Mutating a nanobody at its interface with a 4'-phosphopantetheinyl transferase

The surface covered by this nanobody was a patch of aliphatic and aromatic side chains on the target's helices, bordered by arginines and by a strand bearing aspartates. It belonged to a 4'-phosphopantetheinyl transferase domain-containing protein from Propionibacteriaceae. All structures and binding outcomes here were predicted by computer, and none was measured.

Target sequence: MTLRGVGVDVVDLLRFRSLIDRRGQTLARRWFDTEELDQPGDRALNLARSFAVKEAVLKALRPSAVHHPRWREIVAVGDGTSMSVRLSGLVKREADAWGVRSICVTTAVRDQILIATAIAEVAQTSGTSPSSTGLS

Starting nanobody: EVQLVESGGGLVQPGGSLRLSCAASGRTFSIYDMGWFRQAPGQEREFVALIDFDGDETDYSDSAKGRFTISRDNAKNTVYLQMNSLKPEDTGVYFCAAKRIGARPKYYWGQGTQVTVSS

Structure prediction before any mutation:
């Protein structure tokens, strides 16, 4: 197993709920896919979880600055400990160029703090190529 | 974290104009609310203007309303302050500030750019 990267993001749930209360419809349409918006349960918590996972995934992938992330190109849904992530567009093309084969994500909530982690793994190459060091 | 570098300050006569720029790097610019604050010698740093992360909402101090305009260009990771009808009381160091959305309130500050309004 070889890592492309690891990312962590932290969200203050009280502040995120306030943001959704004030700007929710506009932000939801700009940042989130219908699949993320339609998740059952606490909408603000679900969107905070999806947002934090998007940020953690971006940190793990480290796309170039020229390809500013398009938020809807990372779709993240799930109930915290079991999250699914789907990439599309430029984000997917960059991940594929690096050979990323899987992205594993989890979230946890404690005391109104949501933490998301992401691990991007690349396909392992057969690592038995001879090393030529000149052995003296 | 986000790093901020201000530019565009200088010496200008009363009634003149300046445009300040703040270049952001190091983090995703579009998840930060951005603002400008200023500090005259011997005074506390005071709020001037704020623009939200996507540019839809702005706020101004009473002294800035009608004279200053904050704007942002998320493609260039830059926030601007257009200052018109400058007065001697606008003199001070102007700081760019950033606050990440959905996070506990913590401003990240630039190093500041000097604005001097005098005849």
């Amino acid at each position: 197993m070889t890592l492309r990267g690891v990312g962590v993001d932290v969200v203050d749930l009280l502040r995120f709920r306030s943001l959704i209360d004030r700007r929710g419809q506009t932000l939801a349409r700009r940042w989130f896919d219908t699949e993320e918006l339609d998740q059952p349960g606490d909408r603000a918590l679900n969107l905070a979880r999806s947002f934090a996972v998007k940020e953690a995934v971006l940190k793990a992938l480290r796309p170039s600055a020229v390809h500013h992330p398009r938020w809807r190109e990372i779709v993240a849904v799930g109930d915290g400990t079991s999250m699914s992530v789907r990439l599309s567009g430029l984000v997917k093309r960059e991940a594929d160029a690096w050979g990323v084969r899987s992205i594993c994500v989890t979230t946890a909530v404690r005391d109104q703090i949501l933490i998301a982690t992401a691990i991007a793994e690349v396909a392992q190459t057969s690592g038995t190529s001879p090393s030529s060091t000149g052995l003296s | 974290e986000v790093q901020l570098v201000e530019s565009g300050g200088g010496l200008v006569q009363p009634g003149g104009s300046l445009r300040l720029s703040c270049a952001a790097s190091g983090r995703t610019f579009s998840i930060y609310d951005m603002g400008w604050f200023r500090q005259a010698p011997g005074q506390e740093r005071e709020f001037v203007a704020l623009i939200d992360f996507d540019g839809d909402e702005t706020d101004y101090s009473d002294s800035a309303k009608g004279r200053f305009t904050i704007s942002r260009d998320n493609a260039k990771n830059t926030v601007y302050l257009q200052m018109n009808s400058l007065k001697p009381e606008d003199t001070g160091v102007y700081f760019c500030a950033a606050k990440r959305i959905g996070a506990r309130p913590k401003y990240y500050w630039g190093q500041g750019t000097q604005v001097t309004v005098s005849s």

Residues were numbered sequentially along each chain, without an antibody numbering scheme. Each variant was built on the current lead, initially the starting nanobody, and compared with it.

The first variant carried I101F in CDR3, where the isoleucine rested against the target's L19, W31 and F51. Predicted binding was weaker, and the mutation was set aside. The variant could not be placed reliably on the target, so no contacts explained the loss. The larger, rigid ring may have been hard to accommodate in this particular sequence background.

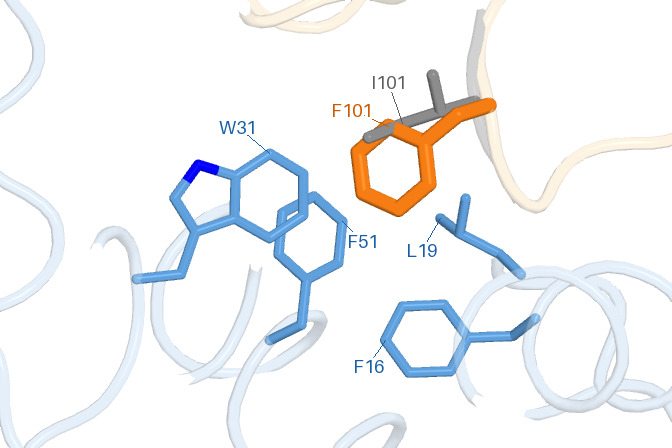
I101F, with the old side chain in gray, the new one in orange, and target residues F16, L19, W31 and F51 in blue. In every panel, a dashed line is a polar contact in that particular model; the description keeps to bonds found in a majority of the models.

E57D+I101F combined that mutation with a shorter acid in CDR2, where E57 lay against the target's R23 and formed a salt bridge with it. The pair underperformed badly in silico and was dropped. Its binding geometry was also uncertain, leaving the larger loss unexplained.

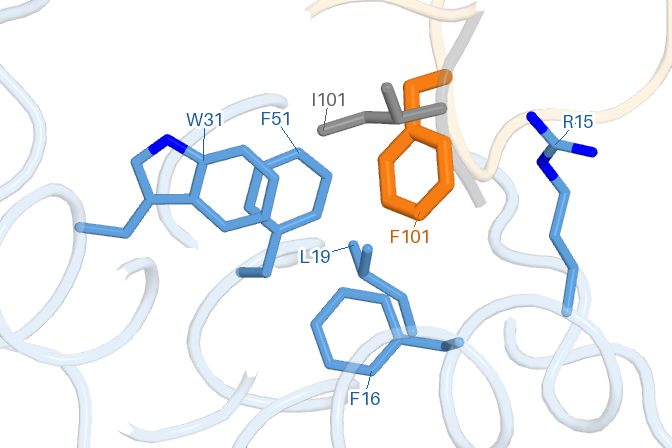
I101F in the double variant, near target residues R15, F16, L19, W31 and F51.

E57D was then made alone, shortening the side chain that met the target's R23 by one methylene group. It was predicted to be harmless but offered no gain, so the current lead stood. Aspartate gave up the packing and kept the salt bridge, suggesting that charge mattered more than reach here.

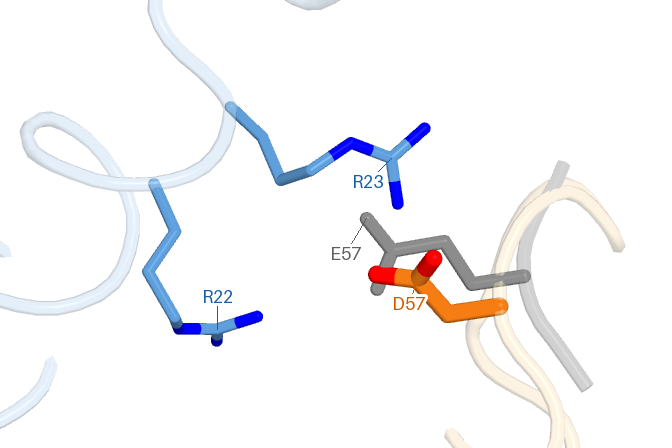
E57D beside target residues R22 and R23.

A103S added a hydroxyl to a CDR3 alanine that only grazed the target's D12 and R15. Predicted binding was essentially unchanged, and alanine stayed. Serine brushed the same residues and the target's V10, apparently finding no useful partner for its hydroxyl.

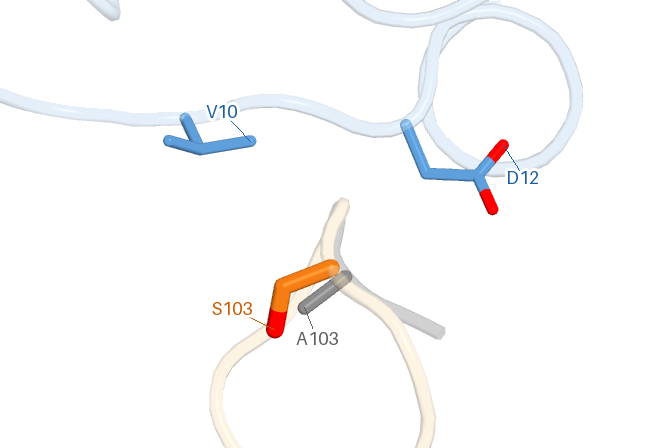
A103S beside target residues V10 and D12.

R27D reversed a charge in CDR1, where the arginine leaned on the target's K59, itself positive. The modelled interaction was about as strong as before, and the mutation was not kept. The aspartate sat near the target's E55, so one repulsion had probably been traded for another.

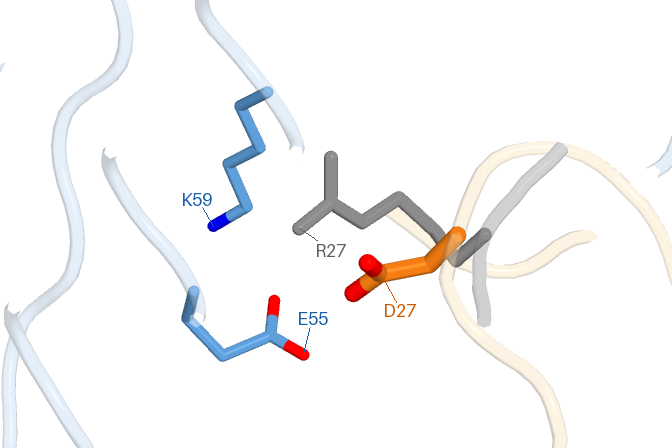
R27D with target residues E55 and K59.

E57W put a bulky aromatic residue in place of the glutamate paired with the target's R23. It was predicted to diminish binding and was discarded. No dependable arrangement of the complex emerged. Since aspartate alone had been tolerated, the missing negative charge, the added bulk or both were plausible causes.

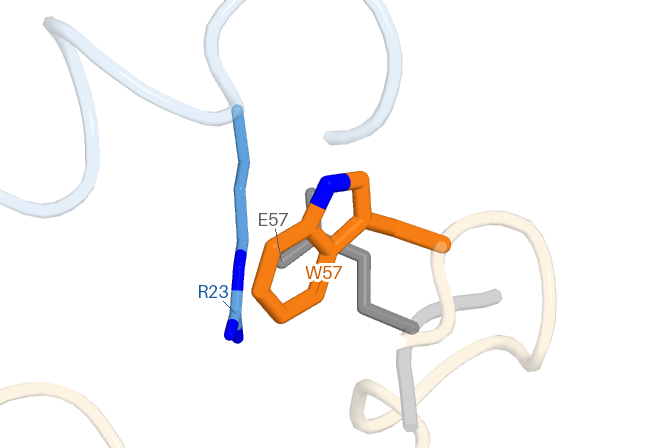
E57W beside target residue R23.

T28D changed a CDR1 threonine that made only glancing contact with the target's E55 and W71. The modelled interaction got stronger, and this variant became the current lead. The aspartate settled against the target's P69 and formed a hydrogen bond with W71. A carboxylate is a good acceptor for the indole NH of tryptophan, which probably gave this loosely engaged position a specific hold.

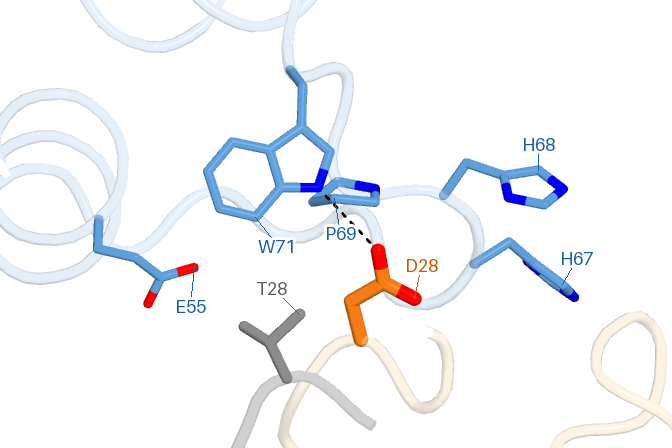
T28D with target residues E55, H67, H68, P69 and W71.

D54L removed a CDR2 acid that, in the current lead, formed a salt bridge with the target's R23. It outperformed that design in silico and was carried forward. Leucine packed against R23, although the binder's F53 and D56 ceased to do so. Arginine has a nonpolar stem as well as a charged tip. With the binder's D52, D56 and E57 available to meet the charge, a hydrophobic contact may have been worth more than another acid.

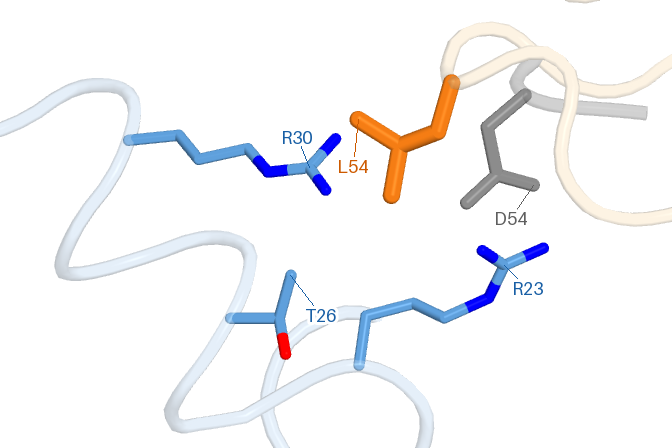
D54L with target residues R23, T26 and R30.

R100S shortened a CDR3 arginine that formed salt bridges with the target's D9 and E55, hydrogen-bonded to the backbone of V10 and lay against F51, close to the positive K59. Predicted binding was far weaker, so arginine was retained. The serine variant had no trustworthy placement. A small, neutral side chain presumably could not replace that network, whatever repulsion from K59 it relieved.

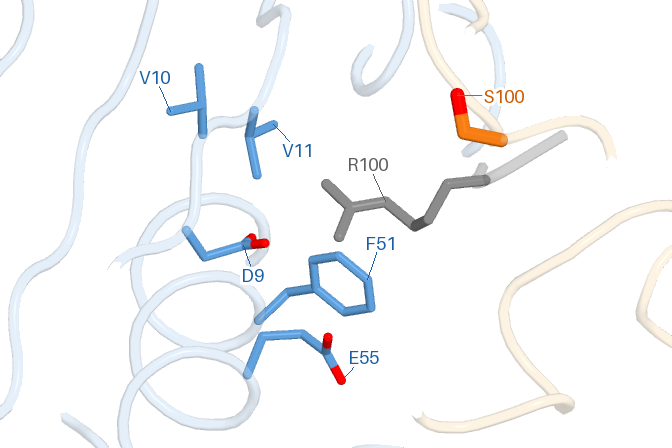
R100S, laid onto the earlier design's pose, with target residues D9, V10, V11, F51 and E55.

L54V exchanged the leucine resting on the target's R23 for a smaller, beta-branched residue. It made little difference in silico, and leucine remained. Valine touched the target's T26 instead, while the binder's F53 regained contact with R23 and its I101 lost contact with the target's W31. These shifts may have roughly cancelled.

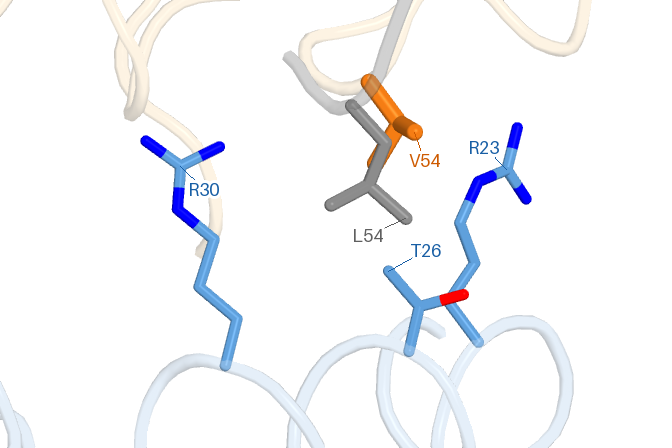
L54V with target residues R23, T26 and R30.

R104P replaced a CDR3 arginine that lay against the target's D12 and I113. The mutation was predicted to boost binding and joined T28D and D54L in the current lead. Proline nestled against V10 and D12 on the target's strand. The arginine had made no salt bridge, so its charge was probably expendable, and proline's restricted backbone may have steadied the loop in a suitable shape.

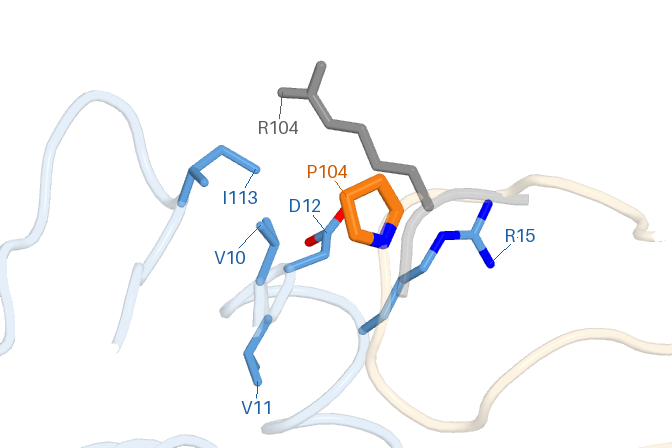
R104P with target residues V10, V11, D12, R15 and I113.

E57D was tried again in this new background, where the glutamate still paired with the target's R23. Predicted binding held level, and the current lead was unchanged. Aspartate preserved the salt bridge, and the binder's D28 regained a contact with the target's P69. Either acid appeared adequate.

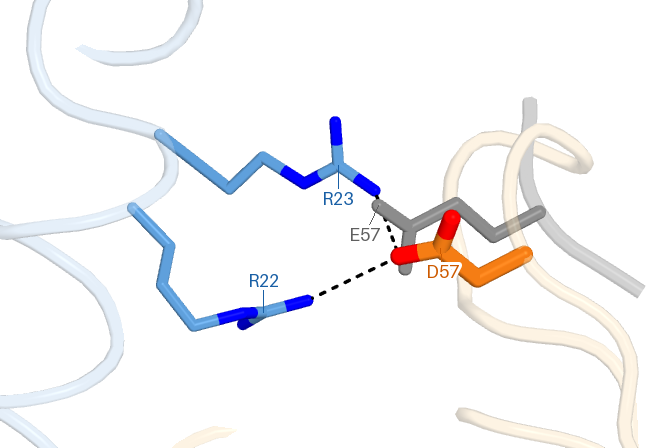
E57D near target residues R22 and R23.

D28G+L54F removed the side chain that hydrogen-bonded to the target's W71 and enlarged the one resting on its R23 and T26. The combination was predicted to be very harmful and was rejected. No reliable binding geometry was found. The lost hydrogen bond, glycine's flexibility or crowding by the ring could each have contributed, but the effects of the mutations could not be separated.

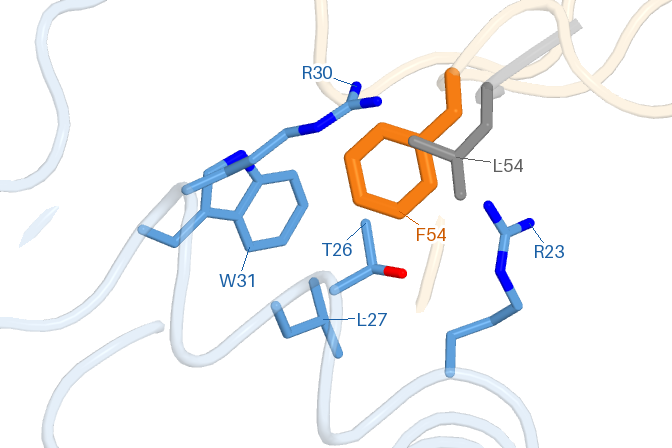
L54F with target residues R23, T26, L27, R30 and W31.

K99N+I101F altered CDR3, where the lysine sat near the target's positive R15 and the isoleucine touched its L19 and W31. Predicted binding was stronger, and both mutations entered the current lead. Asparagine hydrogen-bonded to R15, and phenylalanine spread across the target's F16, L19, L27, W31 and F51. The binder's E57 also gained a salt bridge with the target's R22. Relief of repulsion and fuller hydrophobic packing were both plausible benefits, though neither mutation could be credited alone. Because I101F had underperformed in the starting nanobody, its fit seemed to depend on N99, on the mutations adopted in between, or on both.

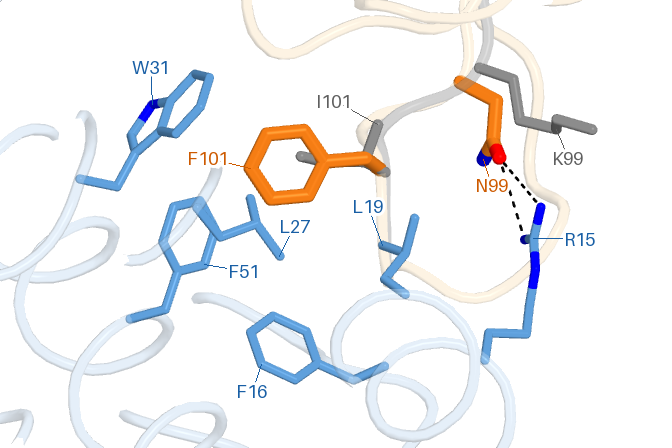
K99N+I101F with target residues R15, F16, L19, L27, W31 and F51.

A103S was repeated now that the alanine's backbone hydrogen-bonded to the target's R15. This time the modelled interaction got weaker, and alanine was kept. Serine retained the backbone bond, and the binder's D33 gained a salt bridge with R15. However, the binder's R27, D28 and P105 lost their packing against the target's K59, H68 and R15, respectively. A hydroxyl tolerated in the earlier loop may have nudged the remodelled interface out of position.

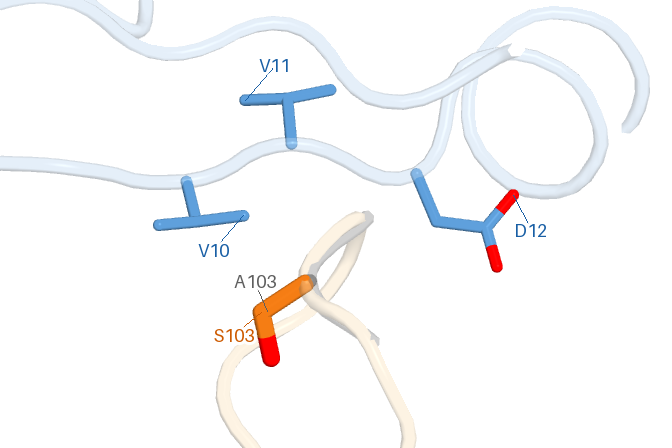
A103S with target residues V10, V11 and D12.

G102N+P104L changed the glycine whose backbone hydrogen-bonded to that of the target's D12, along with the proline lying over its V10, V11 and D12. The pair was predicted to diminish binding sharply and was not adopted. The complex was too uncertain for contacts to be assigned. Glycine permits unusual backbone angles and proline restricts them, so the loop may have lost its shape, though either mutation could have been responsible.

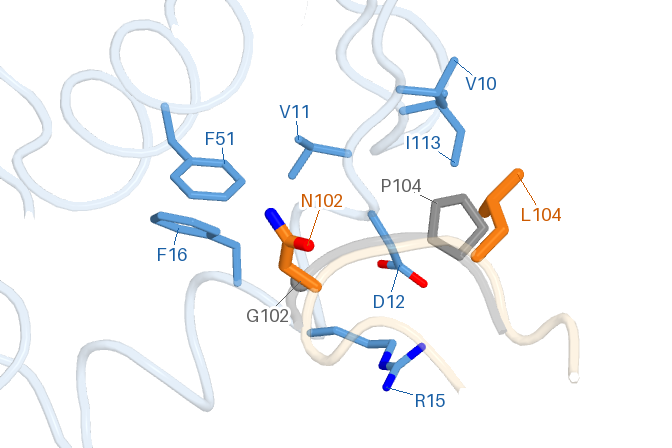
G102N+P104L with nearby target residues, including V10, V11, D12 and R15.

The best design overall was T28D+D54L+K99N+I101F+R104P. Its predicted binding was far stronger than that of the starting nanobody, and its interface was modelled with confidence.

Final nanobody: EVQLVESGGGLVQPGGSLRLSCAASGRDFSIYDMGWFRQAPGQEREFVALIDFLGDETDYSDSAKGRFTISRDNAKNTVYLQMNSLKPEDTGVYFCAANRFGAPPKYYWGQGTQVTVSS

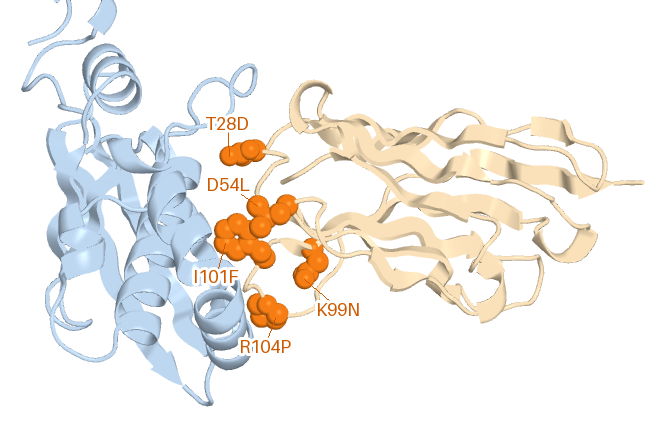
The final complex, with the target in pale blue, the binder in pale orange, and side chains that differ from the start as orange spheres.

The predictions favored a CDR3 that engaged both the target's strand and its hydrophobic patch. Binder position 100 called for arginine to reach the target's D9 and E55. Beside the strand, the preferred binder residues were G102, A103 and P104. The patch was covered by the binder's I31, F53 and F101, with the ring at 101 favored only in the later background, alongside a neutral N99 facing the target's R15.

Around that core, the predictions favored aspartate at binder position 28 to hydrogen-bond with the target's W71, leucine or valine at 54, and an acid at 57 for the target's R23. They argued against serine at 100, tryptophan at 57, serine at 103 in the remodelled loop, and the paired replacement of D28 and L54 or of G102 and P104.